Scientist: The target is the HTH arsR-type domain-containing protein from Candidatus Uhrbacteria bacterium RIFCSPLOWO2_01_FULL_47_24.

Target sequence: MKELTKCLKALANERRLRILQELAKHEPLPINRVAKRIGLSLKSTSKHIQKLVECDFICRKQSSLWIWCTLNRQHPILQSLLKHFKK

Starting minibinder: DYMARYLKNFNGEKAVNDPAYVKSFIDRMYAEAKKQGDPDMTPAVADVLADVLPAIAKELIAQGLGQGDAADEDHHQ

In silico complex, binder last:
């Protein structure tokens, strides 16, 4: 994507990095459980997740009453980030 | 947006091949974020960005082979 600047900016936020870290450990998670784990409202968490989906870092799937979130582990930038988290 | 300005001068080849370039680039961006009062740019975030910047550079180089950069890919021999 030519707007990789948008994706760098998406990663330049401590809360969004925490979302990725929680999914790395516990995916799949419904969006309400992500919100609880990072200590934010559902509305605020949804906004953060949307920014990460726009960069293809997170996949969302609606199943029954909930939106479920997983990492796009094939994304090269995300692979580098996940390697950083293991340090 | 200070990040957009800094990324305009981003050298992808150096970011892939030169760790000192990466460190300098991120350090300057962090200093500007601090000057601008950006609460989201913490030292931990800067560390993450420094680690992922080579991967971002690789994606930019790969994307330069795509259709979006065709107008700027005209190199004369």
């Amino acid at each position: 994507m030519k707007e990789l600047t948008k994706c760098l900016k998406a990663l330049a936020n401590e809360r969004r990095l925490r979302i990725l870290q929680e999914l790395a450990k516990h995916e799949p998670l419904p969006i309400n459980r992500v919100a609880k784990r990072i200590g934010l409202s559902l509305k605020s968490t949804s906004k953060h997740i949307q920014k990460l989906v726009e960069c293809d870092f997170i996949c969302r799937k609606q199943s029954s009453l909930w939106i479920w979130c997983t990492l796009n582990r094939q994304h090269p930038i995300l692979q580098s980030l996940l390697k950083h988290f293991k340090k | 947006d200070y990040m957009a300005r800094y990324l305009k001068n981003f050298n992808g080849e150096k970011a892939v091949n030169d760790p000192a370039y990466v460190k300098s680039f991120i350090d300057r961006m962090y200093a500007e974020a601090k000057k601008q009062g950006d609460p989201d740019m913490t030292p931990a975030v800067a560390d993450v960005l420094a680690d992922v910047l080579p991967a971002i550079a690789k994606e930019l180089i790969a994307q330069g082979l795509g259709q979006g950069d065709a107008a700027d890919e005209d190199h004369h021999q």

Colleague: All the structures and binding outcomes we discuss are computed, not measured.

Scientist: The first step is Q63F in the binder. Would adopting it improve predicted binding?

Colleague: No, it's a lateral change. Q63, in the binder's fourth helix, rests against target M1, while the phenylalanine finds no lasting partner. That contact seems dispensable, and the starting design remains our template.

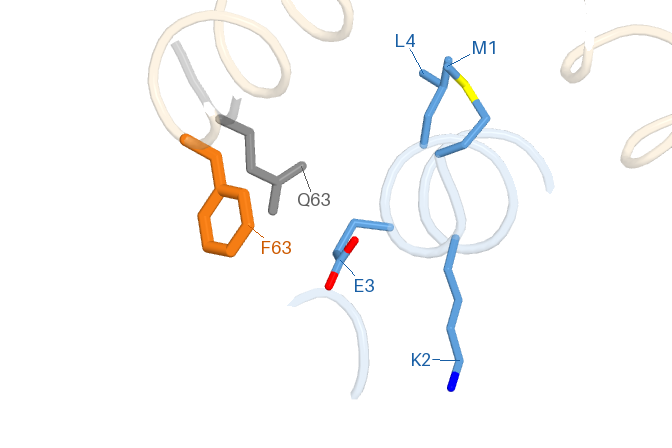
Q63F near target M1 and L4, with the old side chain gray, the new one orange and target residues blue. Here and below, any dashes link polar atoms that lie close in one sampled model; the discussion ignores those that don't recur across predictions.

Scientist: Is predicted binding gained or reduced with D47R?

Colleague: Neither; it's about the same. Aspartate and arginine both only graze target H84 from the fourth helix, which may be why reversing the charge matters little. Binder T42 picks up contact with target E14, but the template stays.

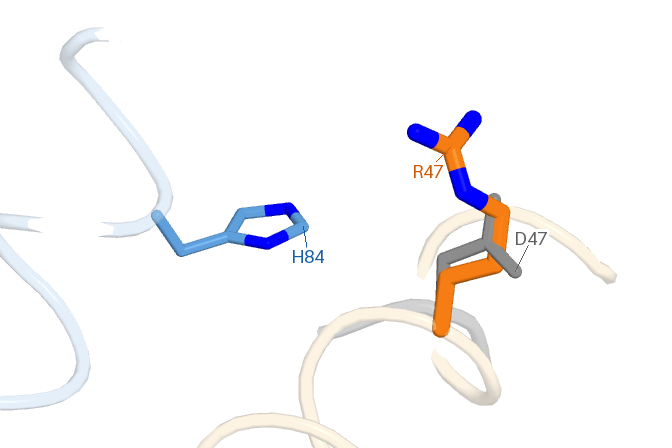
D47R beside target H84.

Scientist: How do M41Y and L60N together alter recognition of the target?

Colleague: Modelled recognition is essentially unchanged, so neither is kept. In a binder loop, tyrosine sits against target A12, which methionine only brushed. Asparagine at 60 meets target L4 as leucine did. Binder D40 and T42 add polar contacts around target E14 and R15, while binder M3 loses target L8. The gains and losses may cancel.

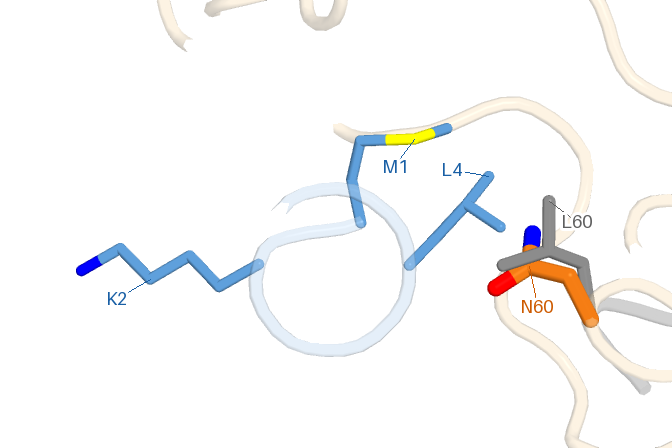
L60N with target M1, K2 and L4.

Scientist: Tell me whether L49V with I56F affects binding.

Colleague: It doesn't appear to in the prediction. Both lie in the fourth helix. Valine at 49 keeps target A12 and trades L11 for L8. Phenylalanine at 56 keeps target L8 and I77 and also reaches L4 and T5. This hydrophobic face seems to tolerate the reshuffle without rewarding it, so the template stands.

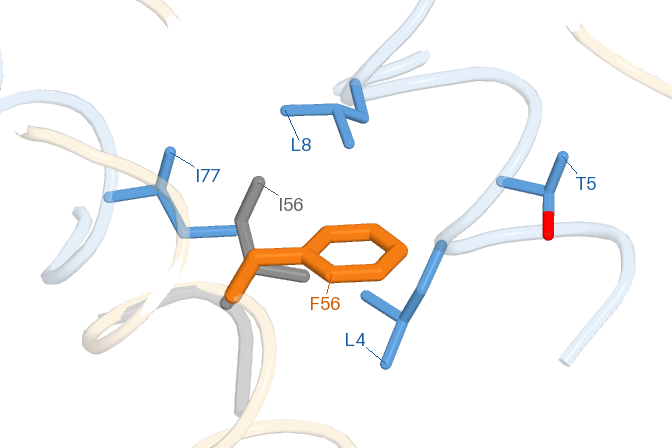
I56F among target L4, T5, L8 and I77.

Scientist: Would switching to L49A plus V52F give us a better binder?

Colleague: No, it's a predicted setback, and both are dropped. In the template, L49 lies against target L11 and A12, and V52 against target S80 and L81. The variant can't be placed reliably on the target, so its contacts are unknown. Alanine might leave a gap, or phenylalanine might crowd the interface; we can't tell which.

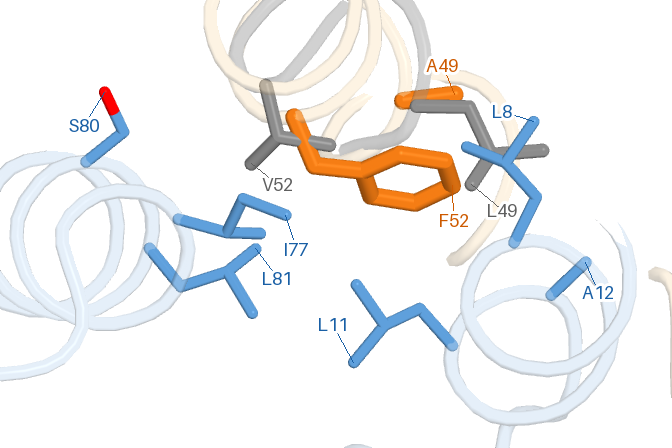
V52F and L49A with target L8, L11, A12, I77, S80 and L81.

Scientist: Does E59I gain or lose us binding?

Colleague: Predicted binding is gained, and this becomes the template. Both side chains reach from the fourth helix to target P76 and I77. Those are nonpolar, so isoleucine probably suits them better than a charged glutamate that prefers water. Binder I56 also gains contact with target L4, and binder T42 with target E14.

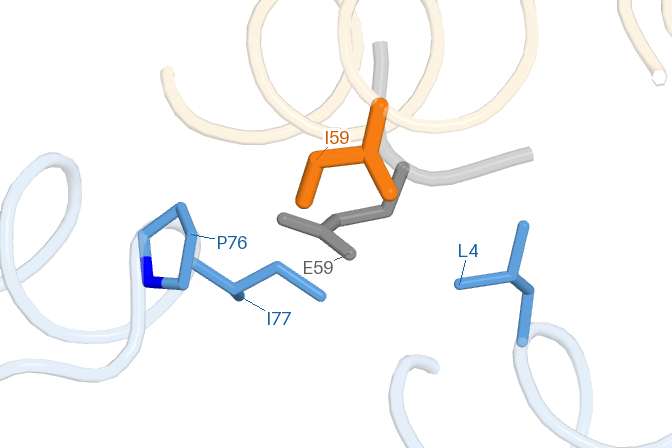
E59I against target L4, P76 and I77.

Scientist: What does L7E do to recognition?

Colleague: It worsens in the model, so leucine stays. From the binder's first helix, L7 covers target T5 and L8. Glutamate hydrogen-bonds to T5 and touches target M1 and L4, but leaves L8. The new bond probably can't repay the cost of placing a charge among hydrophobic side chains.

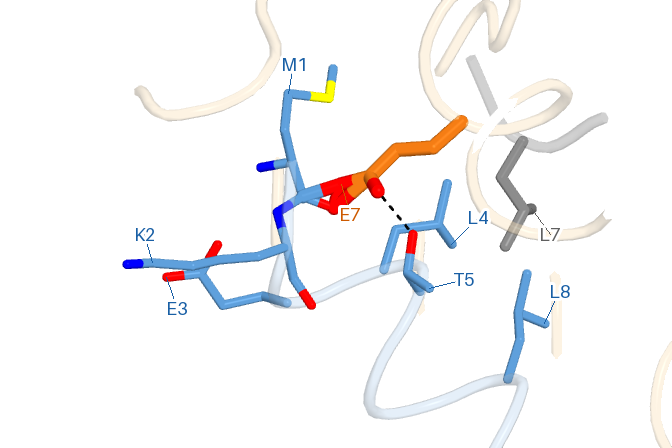
L7E with target M1, L4, T5 and L8.

Scientist: Does combining G12A and D40N affect binding?

Colleague: It seems to: predicted binding improves, and both edits enter the template. Binder position 12, in the second helix, has no stable target contact either way, though alanine generally favors a helix more than glycine does. At loop position 40, asparagine keeps aspartate's hydrogen bond to target N13 but gives up a salt bridge with target R15. Binder L49, I59 and L60 gain contact with target L8, L4 and M1, respectively. Neither edit can take the credit alone.

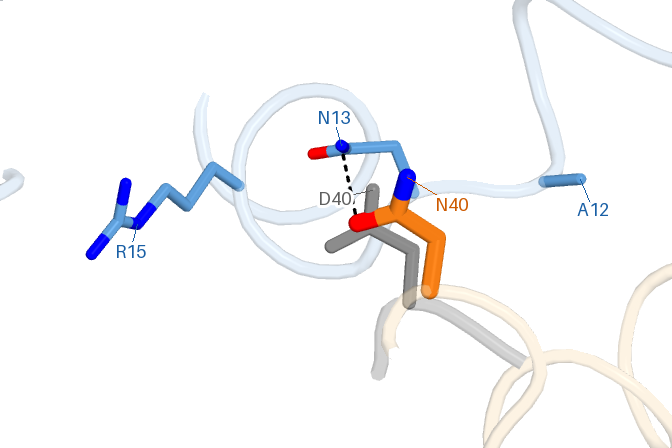
D40N near target A12, N13 and R15.

Scientist: Would replacing the template with the N40E and D47E variant be an improvement?

Colleague: No, the model calls it a setback, and we keep neither. Glutamate at 40 holds target N13, restores the R15 salt bridge and bonds to the E14 backbone. Position 47 still just skims target H84. Binder V45 and L49 gain some packing, but T42 loses target E14 and I59 loses target L4. Those losses may outweigh the added polar contacts.

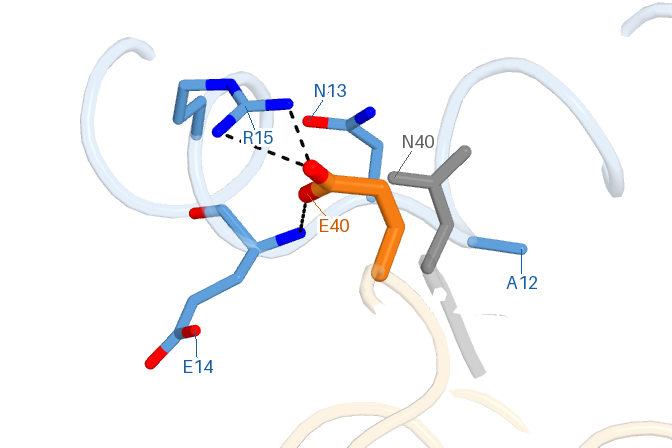
N40E with target A12, N13, E14 and R15.

Scientist: Is binding gained or reduced with A4Q and M29Q?

Colleague: Sharply reduced, by prediction, so both are discarded. Binder position 4, in the first helix, hardly meets target T5 before or after. M29, in the third helix, loses a faint contact with target L8. That doesn't explain so large a drop. Polar glutamines might disturb the binder's own packing, but that is conjecture.

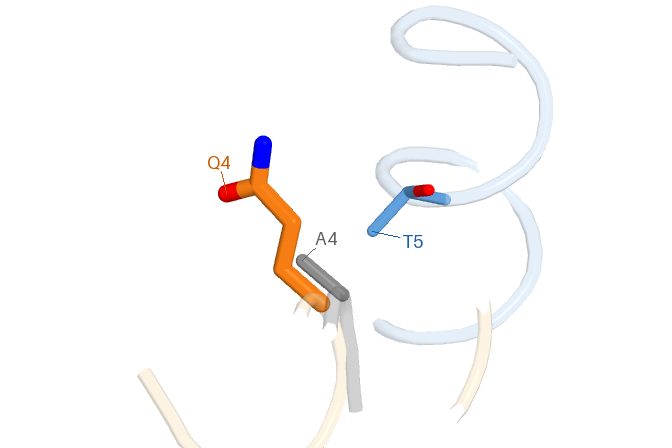
A4Q beside target T5.

Scientist: How is recognition altered by D1Y with D47T?

Colleague: Predicted recognition is far worse, and the template is retained. D1, at the binder's N-terminus, forms a salt bridge with target K9, which uncharged tyrosine only brushes. Position 47 remains marginal to target H84. Despite gains at binder N40 and V45, T42 loses its hydrogen bond to target E14, and L49 and I59 lose target L8 and L4. The broken salt bridge is a plausible cause, though the pair doesn't isolate it.

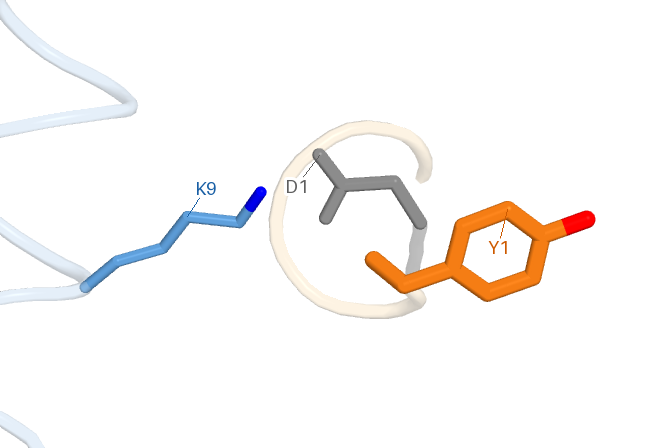
D1Y beside target K9.

Scientist: Tell me whether N40L makes a difference to binding.

Colleague: It seems to: computed binding weakens, so asparagine stays. Leucine lies against target N13 and R15, and its backbone bonds to that of target E14, but its side chain can't hydrogen-bond to N13. Binder T42 also loses its bond to E14, as it did in the N40E variant. A short polar residue may best support this loop.

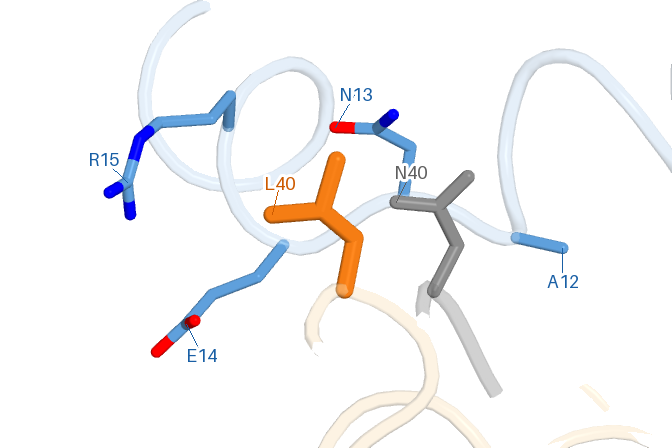
N40L with target A12, N13, E14 and R15.

Scientist: Would A55D improve on the template?

Colleague: No, it's an expected setback and isn't carried forward. Alanine, in the fourth helix, nestles against target I77, whereas aspartate hydrogen-bonds to target S80. Binder V48 and L49 lose target L81 and L8, and T42 loses its bond to target E14. A charge here probably unsettles the neighboring hydrophobic packing.

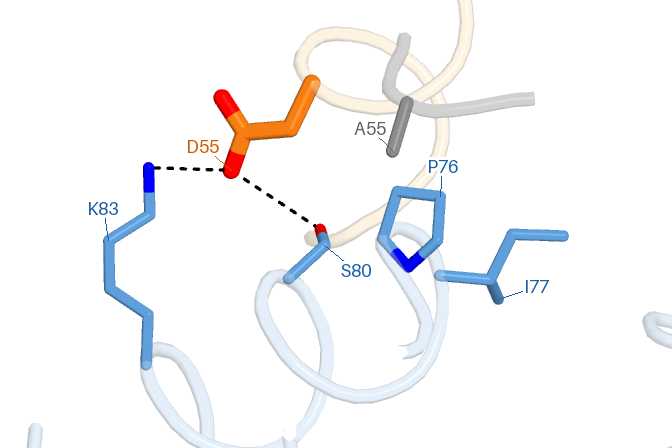
A55D near target P76, I77, S80 and K83.

Scientist: Do we gain or lose binding with I59V?

Colleague: We're predicted to lose some, so isoleucine remains. It spans target L4, P76 and I77, while valine, one carbon smaller, reaches only P76. Taken with the earlier glutamate, this suggests the site needs both nonpolar character and enough reach.

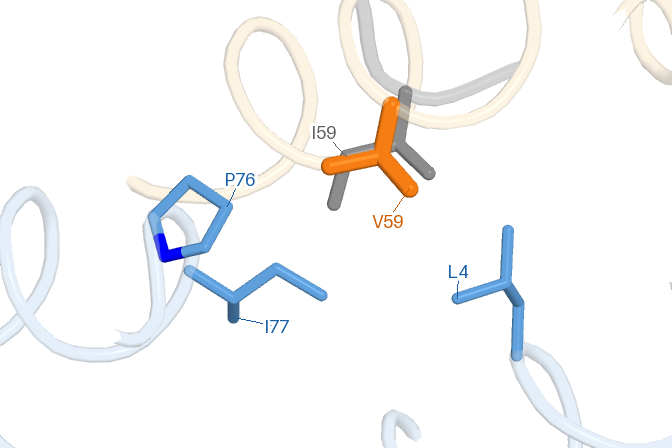
I59V with target L4, P76 and I77.

Scientist: How does F10L change recognition of the target?

Colleague: Modelled recognition improves greatly, giving us a new template. Neither side chain at this binder loop position has a consistent target contact. Elsewhere, binder L7 gains target M1 and L4, binder L65 gains M1, and both L7 and I56 lose target L8. The smaller residue may let the binder settle differently around the target's N-terminus, but the contacts don't account for the size of the gain.

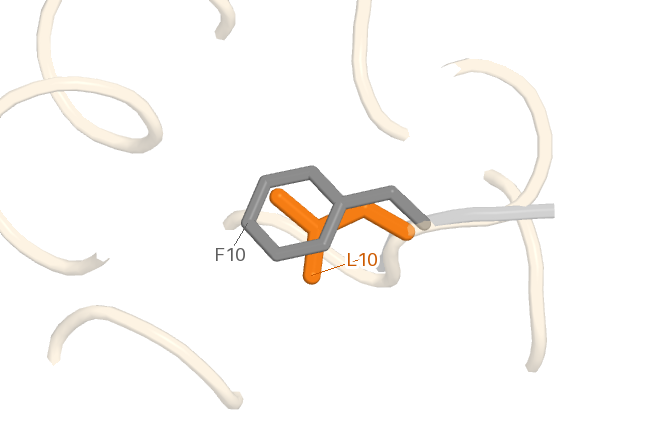
F10L, with no target residue close enough to be drawn.

Scientist: Does L7V together with L49E affect binding?

Colleague: It seems to: binding weakens in the prediction, so both are left out. Valine at 7 keeps target M1 and T5 but loses L4. Glutamate at 49 keeps target L8 but loses L11. Binder V52 and I56 pick up target L11 and L8, while L65 loses target M1. Either the shorter side chain or the charge amid leucines could be responsible.

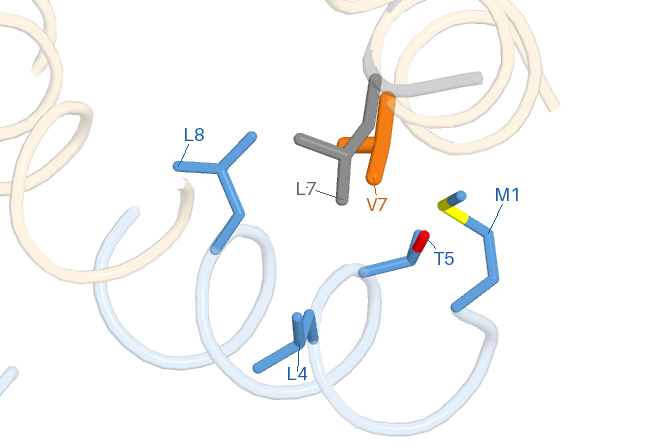
L7V with target M1, L4, T5 and L8.

Scientist: Which design comes out best overall?

Colleague: The one carrying F10L, G12A, D40N and E59I. It is predicted to bind far better than the start, with a confidently modelled interface.

Final sequence: DYMARYLKNLNAEKAVNDPAYVKSFIDRMYAEAKKQGDPNMTPAVADVLADVLPAIAKILIAQGLGQGDAADEDHHQ

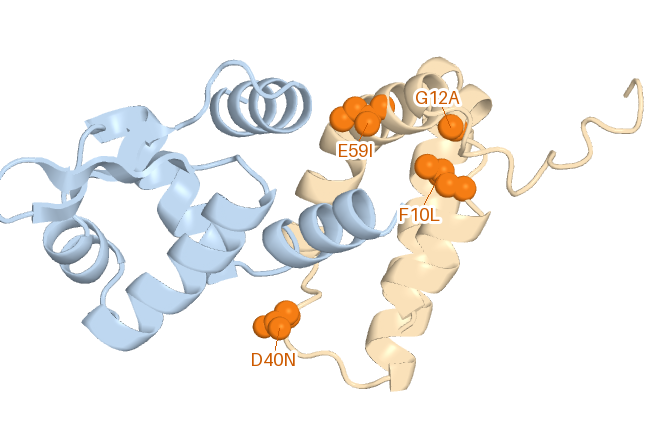
The whole final complex, with the target pale blue, the binder pale orange and side chains that differ from the start as orange spheres.

Scientist: So what does this target want from a binder?

Colleague: The predictions favor a nonpolar helical face. Binder V48, L49, V52, A55, I56, I59 and L60 cover target L4, L8, L11, L17, P76, I77 and L81, helped by M3, L7 and M29 on the target's N-terminal helix. Position 59 does best with isoleucine's reach, 55 with alanine over aspartate, and 7 with leucine.

Around that face, the favored design has polar anchors: binder D1 to target K9, N40 to N13, T42 to E14, and D51 to H84 and K87. Binder L10 matters too, apparently indirectly, and A12 may help.

The predictions argue against acidic residues at binder positions 7 and 55, and possibly 49, against shortening I59, and against leucine at 40. They also disfavor the pairs L49A with V52F, N40E with D47E, A4Q with M29Q, and D1Y with D47T. An added hydrogen bond or salt bridge doesn't seem to pay when hydrophobic packing is lost with it.